Researcher: The target is a DUF91 domain-containing protein from a Candidatus Woesearchaeota archaeon: MYVEELSSIIEDEYDFVLRNIPIYSKRNRLVGEIDLMGIKDDKIDVYEVKCSHRIVKAQKQLKKIKKYYKDKVRNTFFFCGESGALLSV

The starting nanobody, numbered sequentially along its chain, is: QVQLVESGGGLVQPGGSLRLSCVDSRSILSVGDNNWYRQAPGKERELVAALLLDGSTNYADSVKGRFTISRDNAKNTVYLQMRDLKPEDTAVYYCNLQFGGFPENGPWGQGTQVTVSS

The two are predicted to dock like this:
């Protein structure tokens, strides 16, 4: 629900927006999951969405995503669905 | 809308060569895995070649040594160079940009027909 709301708010800023993307290692292990990703200009913005303010868990997930995509990550955000806060992290 | 466009297919004799192109004007091809799939009539779609995000490549056993995938970021183009073509390579070839673990997450092209026939 919150991911869908955020997606509709941001989608005009990107050429492509994707939701709920699992990331697997070369050994087919799940290493992370992206709640929302916006793609523009050969870069991605990554959004972690929680219904409450669990920023530490979100930061751990984002660290894994940054290791996977490396220099392709432009911005990382945390969205708290209950408060509507969108934080650059 | 993101649209991948394939080109370069056609009719070729066995032993011949073709180079397929997959282009998108929006500079997105380098942020995912670039795949070529093919589908022959009555068969399931199969992965032929992949250029992964880290630059490594994978090929189906049936095409190893004959097909080469590459990307030119300045032209927003991914290529599939096909050599020593065989009748078994006859199929519609599709390019795909894959994000994460599933090819359905990203865009596909409409396909280009390759026919290998004497």
């Amino acid at each position: 629900m919150y991911v869908e709301e955020l997606s509709s708010i941001i989608e005009d800023e990107y050429d492509f927006v994707l939701r709920n993307i699992p990331i697997y290692s070369k050994r087919n292990r799940l290493v992370g999951e992206i709640d929302l990703m916006g793609i523009k200009d050969d870069k991605i913005d990554v959004y972690e969405v929680k219904c409450s303010h669990r920023i530490v868990k979100a930061q751990k997930q984002l660290k894994k995503i940054k290791k996977y995509y490396k220099d392709k990550v432009r911005n990382t955000f945390f969205f708290c669905g209950e408060s509507g806060a969108l934080l650059s992290v | 809308q993101v649209q991948l466009v394939e080109s370069g297919g056609g009719l070729v004799q066995p032993g011949g060569s073709l180079r397929l192109s997959c282009v998108d004007s929006r500079s997105i091809l380098s942020v995912g895995d670039n795949n070529w799939y093919r589908q022959a009539p009555g068969k399931e779609r199969e992965l032929v070649a992949a250029l992964l995000l880290d630059g490594s490549t994978n090929y189906a056993d049936s095409v190893k040594g004959r097909f080469t995938i590459s990307r030119d970021n300045a032209k927003n183009t991914v290529y599939l160079q096909m050599r020593d073509l065989k009748p078994e390579d006859t199929a519609v070839y599709y390019c795909n940009l894959q994000f994460g673990g599933f090819p359905e997450n990203g865009p596909w092209g409409q396909g280009t027909q390759v026919t290998v026939s004497s």

How does it sit?

Modeller: Its F99 in CDR3 rests on the target's hydrophobic strand residues F16, L18, M37 and I39. CDR1 packs against I39 and hydrogen-bonds to D42 and K72, while CDR2 reaches the helical Y68 and Y69 and the loop residue K26. All structures and binding effects here come from computation, not experiment.

Researcher: What does the binder variant S30T + G100Y do?

Modeller: Predicted binding is much weaker. S30 hydrogen-bonds to the target's D42 and K72, and G100 grazes I21, P22 and Y69. Tyrosine may be too bulky there, but with no reliable pose, that is only inference.

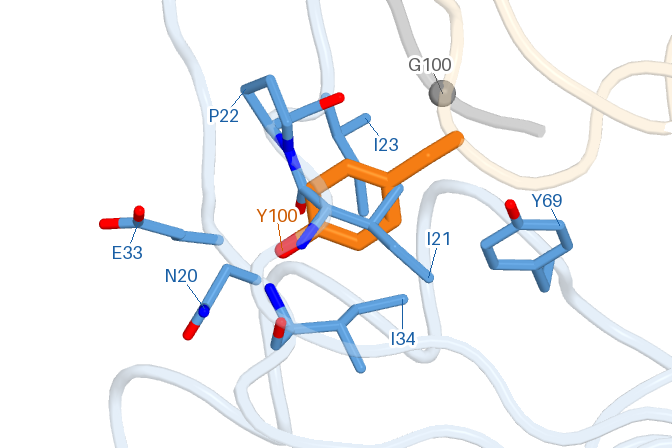
G100Y overlaid on the earlier pose near target I21, P22 and Y69, with the old side chain gray, the new orange and the target blue. In every panel, a dashed line is a polar contact in that particular model; the text follows the consensus of the predictions, so the two can differ.

Researcher: And G100A + P103R, both in CDR3?

Modeller: Predicted affinity is lower, and the pose is uncertain. P103 has no lasting target contact to lose. Even a methyl group might crowd position 100, though the edits aren't separated.

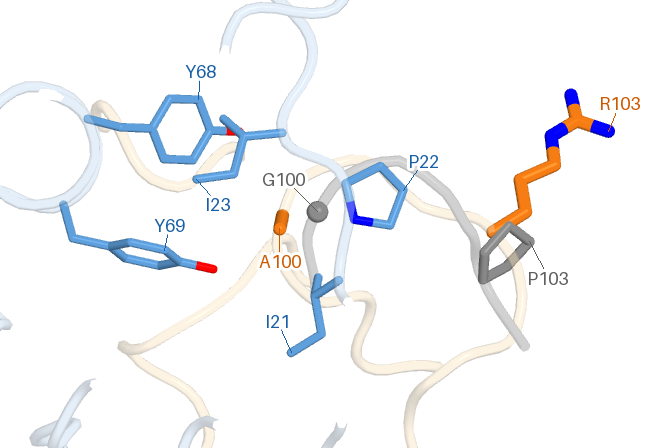
G100A + P103R near target I21, P22 and Y69.

Researcher: What about I28F + F99T?

Modeller: The pair is predicted to be very harmful, leaving no dependable pose. Both original residues pack on the target's I39. Threonine would cover less of that hydrophobic patch, and a ring at 28 might not fit.

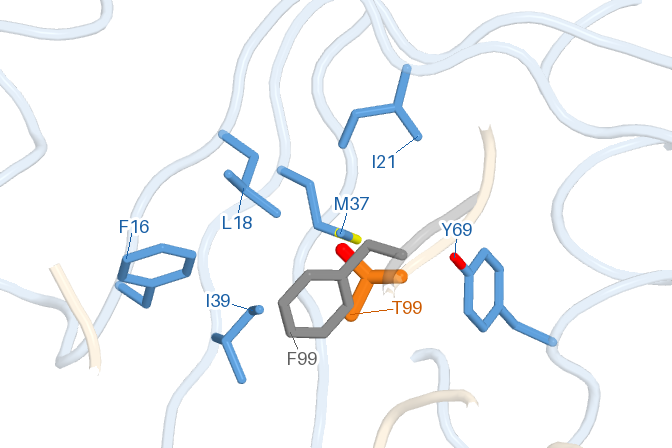
F99T overlaid on the earlier pose, with target F16, L18, M37 and I39.

Researcher: How does G100T + N105Y fare?

Modeller: Predicted binding is sharply reduced, with no settled placement. Both original CDR3 residues only brush the target around I21 and P22. Light contact needn't mean spare room for larger side chains.

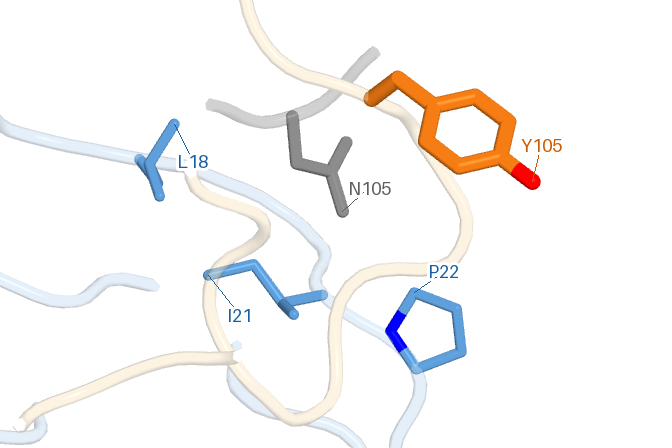
N105Y overlaid on the earlier pose, near target L18, I21 and P22.

Researcher: And N58D + G106S?

Modeller: Predicted binding is weaker and the pose unclear. N58 in CDR2 makes no steady contact, and G106 just skims the target's F16. The contacts don't explain this loss.

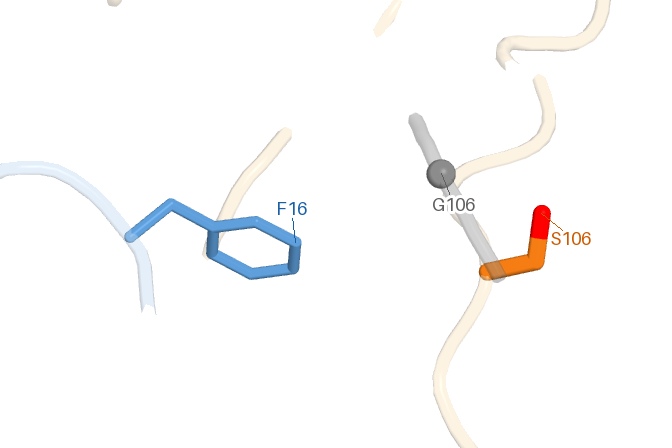
G106S beside target F16.

Researcher: What happens with V31F + N105S?

Modeller: Predicted affinity is far lower. V31 in CDR1 nestles among the target's I39, D42, K43, I44 and K72, where phenylalanine may be too large. With N105 also changed and no trustworthy pose, that stays tentative.

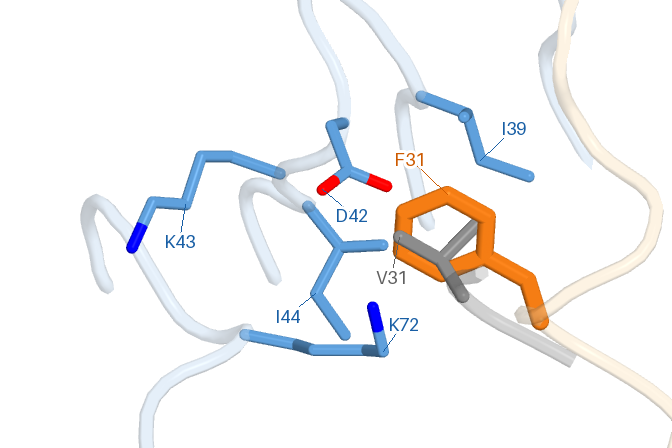
V31F among target I39, D42, K43, I44 and K72.

Researcher: How about F99M + N105M?

Modeller: Predicted binding is reduced, and the placement is unresolved. Methionine keeps position 99 hydrophobic but lacks the flat, rigid ring that lies against the target's strands. Replacing the polar N105 could also matter.

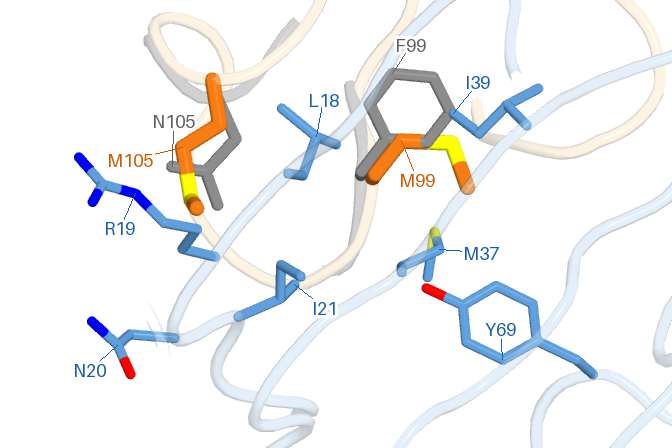
F99M + N105M near target L18, I21, M37 and I39.

Researcher: And D54K + G101W?

Modeller: Predicted binding is much weaker, without a credible pose. The binder's D54 forms a salt bridge with the target's K26, which lysine would be expected to repel. Tryptophan may also disturb the backbone hydrogen bond between G101 and the target's P22.

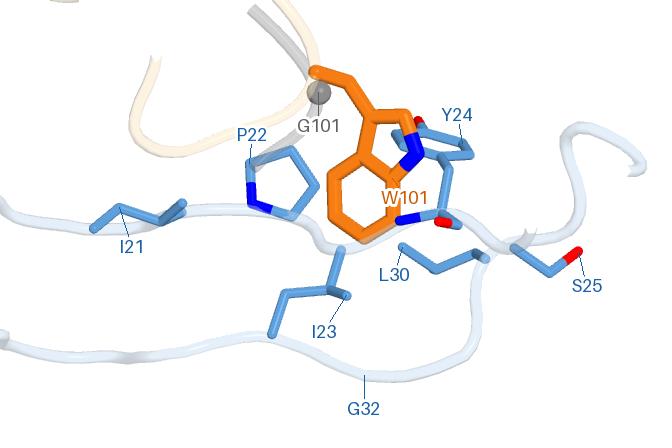
G101W overlaid on the earlier pose, near target P22, I23 and Y24.

Researcher: What does F99Y + G101F give?

Modeller: It is predicted to be strongly harmful, again with no clear pose. Tyrosine brings a hydroxyl to a hydrophobic patch, and phenylalanine adds bulk where G101 meets the target's backbone. Either could be responsible, so the starting design remains the incumbent.

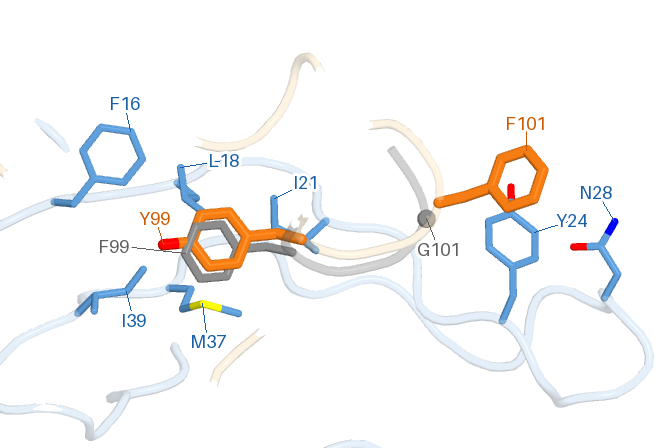
F99Y + G101F near target F16, L18, Y24 and I39.

Researcher: What about S30Q + P103R?

Modeller: Predicted binding is stronger, and this becomes the incumbent. Q30 keeps serine's hydrogen bonds to the target's D42 and K72, and its longer side chain packs on D42. Unlike proline, R103 packs against and hydrogen-bonds to Y24.

CDR3's backbone bonds shift too: G101 trades the target's P22 for Y68, while G100 gains Y69 and the backbone of Y24. Neither edit alone can take the credit, but tolerance of R103 here points to G100A in the earlier pairing.

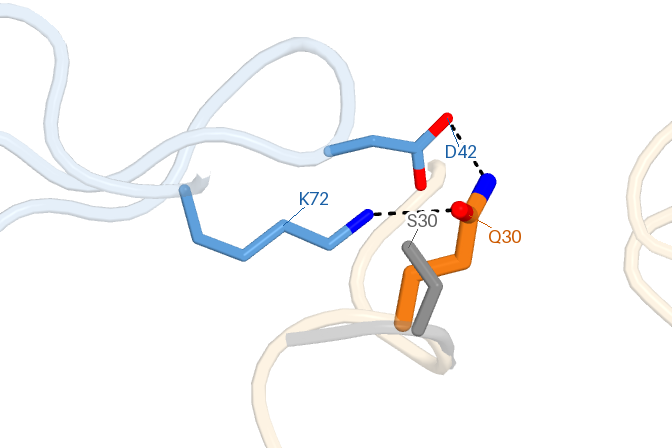
S30Q with target D42 and K72.

Researcher: From there, S27T + G100L?

Modeller: Predicted affinity is far lower, with no convincing pose. The binder's S27 packs on the target's D41 and pairs backbones with D42. G100 bonds through its backbone to Y24 and Y69, a close approach that leucine could obstruct.

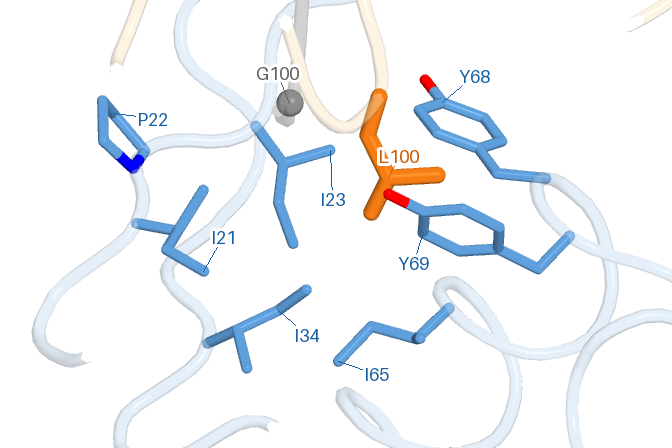
G100L near target I21, I23, Y68 and Y69.

Researcher: And G100E + R103S?

Modeller: Predicted binding is greatly reduced and the pose undetermined. Both original residues hold the target's Y24. Serine may fall short of it, while glutamate puts bulk and charge where glycine fits closely.

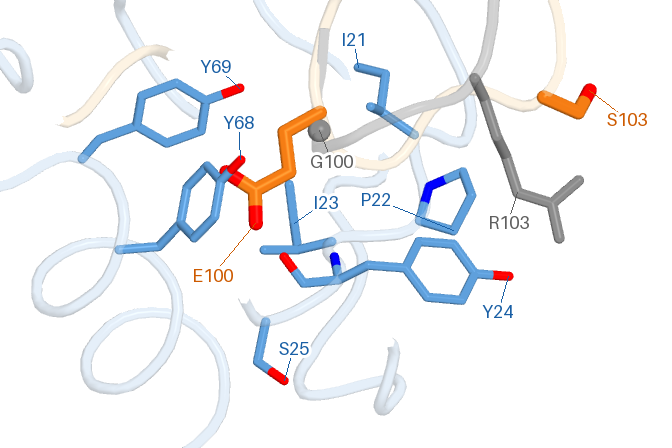
G100E + R103S overlaid on the earlier pose, near target I23, Y24 and Y69.

Researcher: How does L52H + F102N do?

Modeller: The pair is predicted to be helpful and joins the incumbent. Neither leucine nor histidine at 52 in CDR2 engages the target steadily. In the previous incumbent F102 only grazes the target's N28, and N102 grazes P22. A polar residue may suit a little-buried spot, but the contacts don't account for the gain.

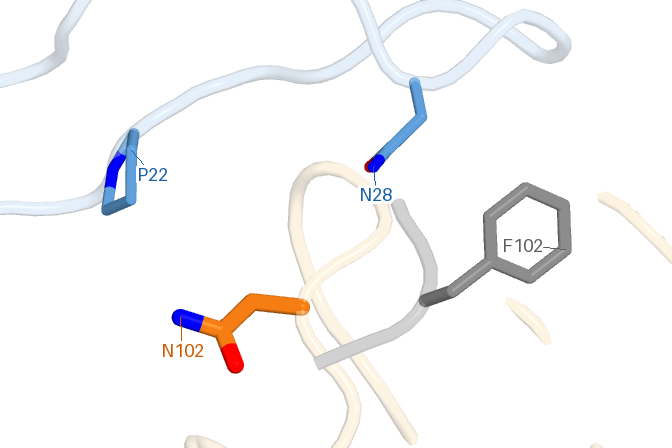
F102N near target P22 and N28.

Researcher: What of Q30T + V31T?

Modeller: Predicted binding is much weaker. T30 keeps glutamine's contacts and adds a backbone hydrogen bond to the target's D42. T31 loses K72 and brings a hydroxyl beside the hydrophobic I39 and I44, a plausible cost.

Elsewhere, the binder loses its R26 hydrogen bond to D15, its S56 bond to the target's K26 and its S27 packing on D41. New contacts, V2 with D15 and G101 with P22, apparently don't compensate.

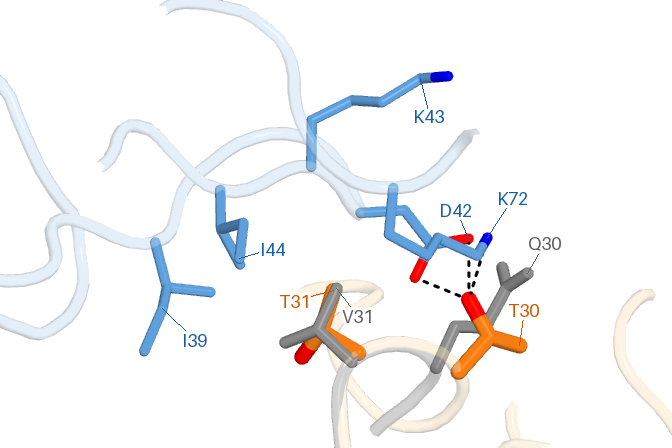
Q30T + V31T with target I39, D42, I44 and K72.

Researcher: And Q30S + R103E?

Modeller: Predicted affinity is lower. Serine keeps the hydrogen bonds to the target's D42 and K72 but loses the packing. R103 has no steady contact in this incumbent, nor does E103. The binder's G101 regains P22, but G100 loses its bond to Y24, R26 to D15 and S56 to the target's K26, suggesting a wider shift in fit.

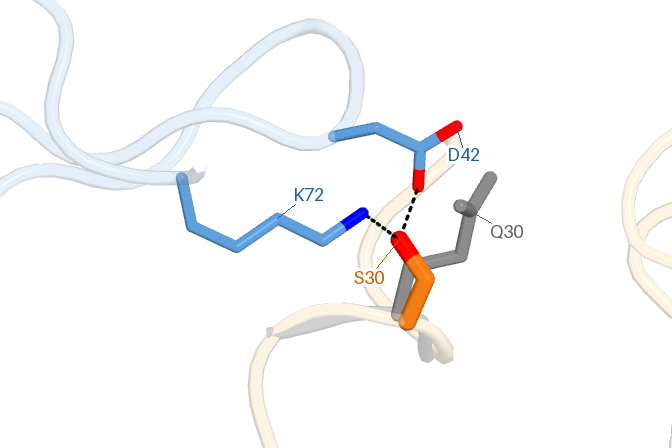
Q30S with target D42 and K72.

Researcher: What about L29P + L53I?

Modeller: Predicted binding is severely reduced, with no reliable pose. L29 hardly contacts the target's D42, but proline removes a backbone NH and could distort CDR1. L53 packs on Y68 and Y69, which isoleucine's different branching may fit less well.

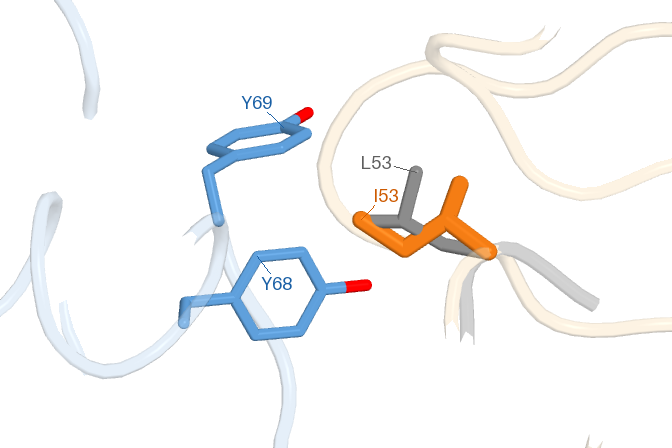
L53I against target Y68 and Y69.

Researcher: And R26K + Q98E?

Modeller: Predicted binding is improved, so both edits stay. The binder's K26 packs on the target's D15 as arginine does, but loses the hydrogen bond to its backbone. Position 98 in CDR3 has no steady contact either way. V2 gains packing on D15, and I28 and L29 gain backbone hydrogen bonds to D42, so CDR1 may seat better.

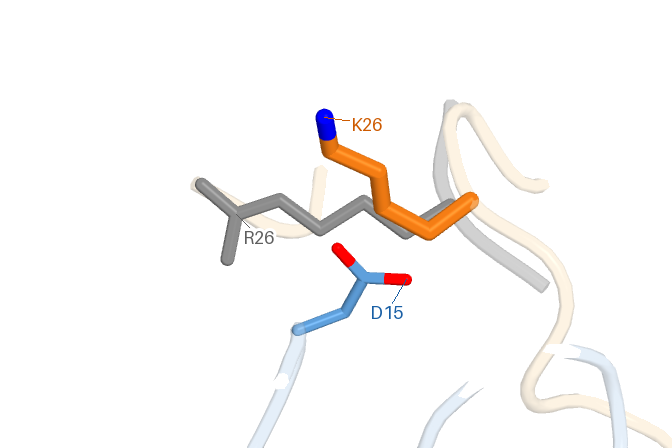
R26K beside target D15.

Researcher: Which design is best overall?

Modeller: This incumbent, carrying R26K + S30Q + L52H + Q98E + F102N + P103R. Its modelled interface is confident, and predicted binding is much stronger than at the start: QVQLVESGGGLVQPGGSLRLSCVDSKSILQVGDNNWYRQAPGKERELVAALHLDGSTNYADSVKGRFTISRDNAKNTVYLQMRDLKPEDTAVYYCNLEFGGNRENGPWGQGTQVTVSS

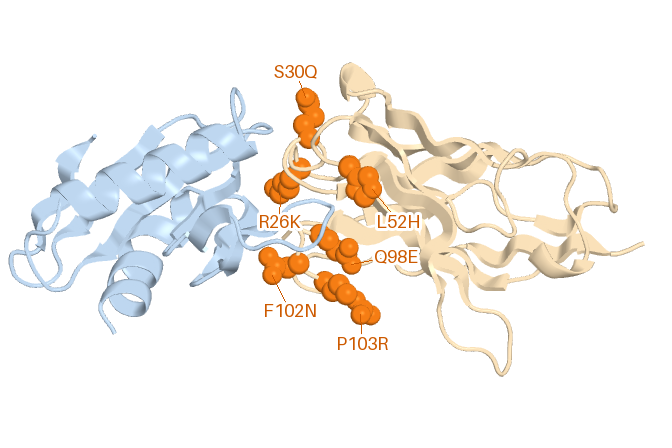
The final complex, target pale blue and binder pale orange, with changed side chains as orange spheres.

Researcher: So what does this target want from a binder?

Modeller: The predictions favor hydrophobic cover for its strands: F99 on F16, L18 and I39, P107 on F16, and the aliphatic I28 and V31 on I39. They favor CDR1 backbone bonds to the target's D42, with Q30's long polar side chain reaching both D42 and K72. In CDR2, L53 suits the helical tyrosines, while acidic D54 and polar S56 meet the target's K26.

CDR3 appears to need glycine at 100 for its backbone bonds to Y24 and Y69. In the final design, the polar N102 also bonds to P22's backbone and packs on Y24.

The predictions discourage any side chain at 100, aromatic bulk at 101, replacing F99 or V31, proline at 29 and a positive charge at 54. Because every edit comes paired, these remain inferences about individual positions.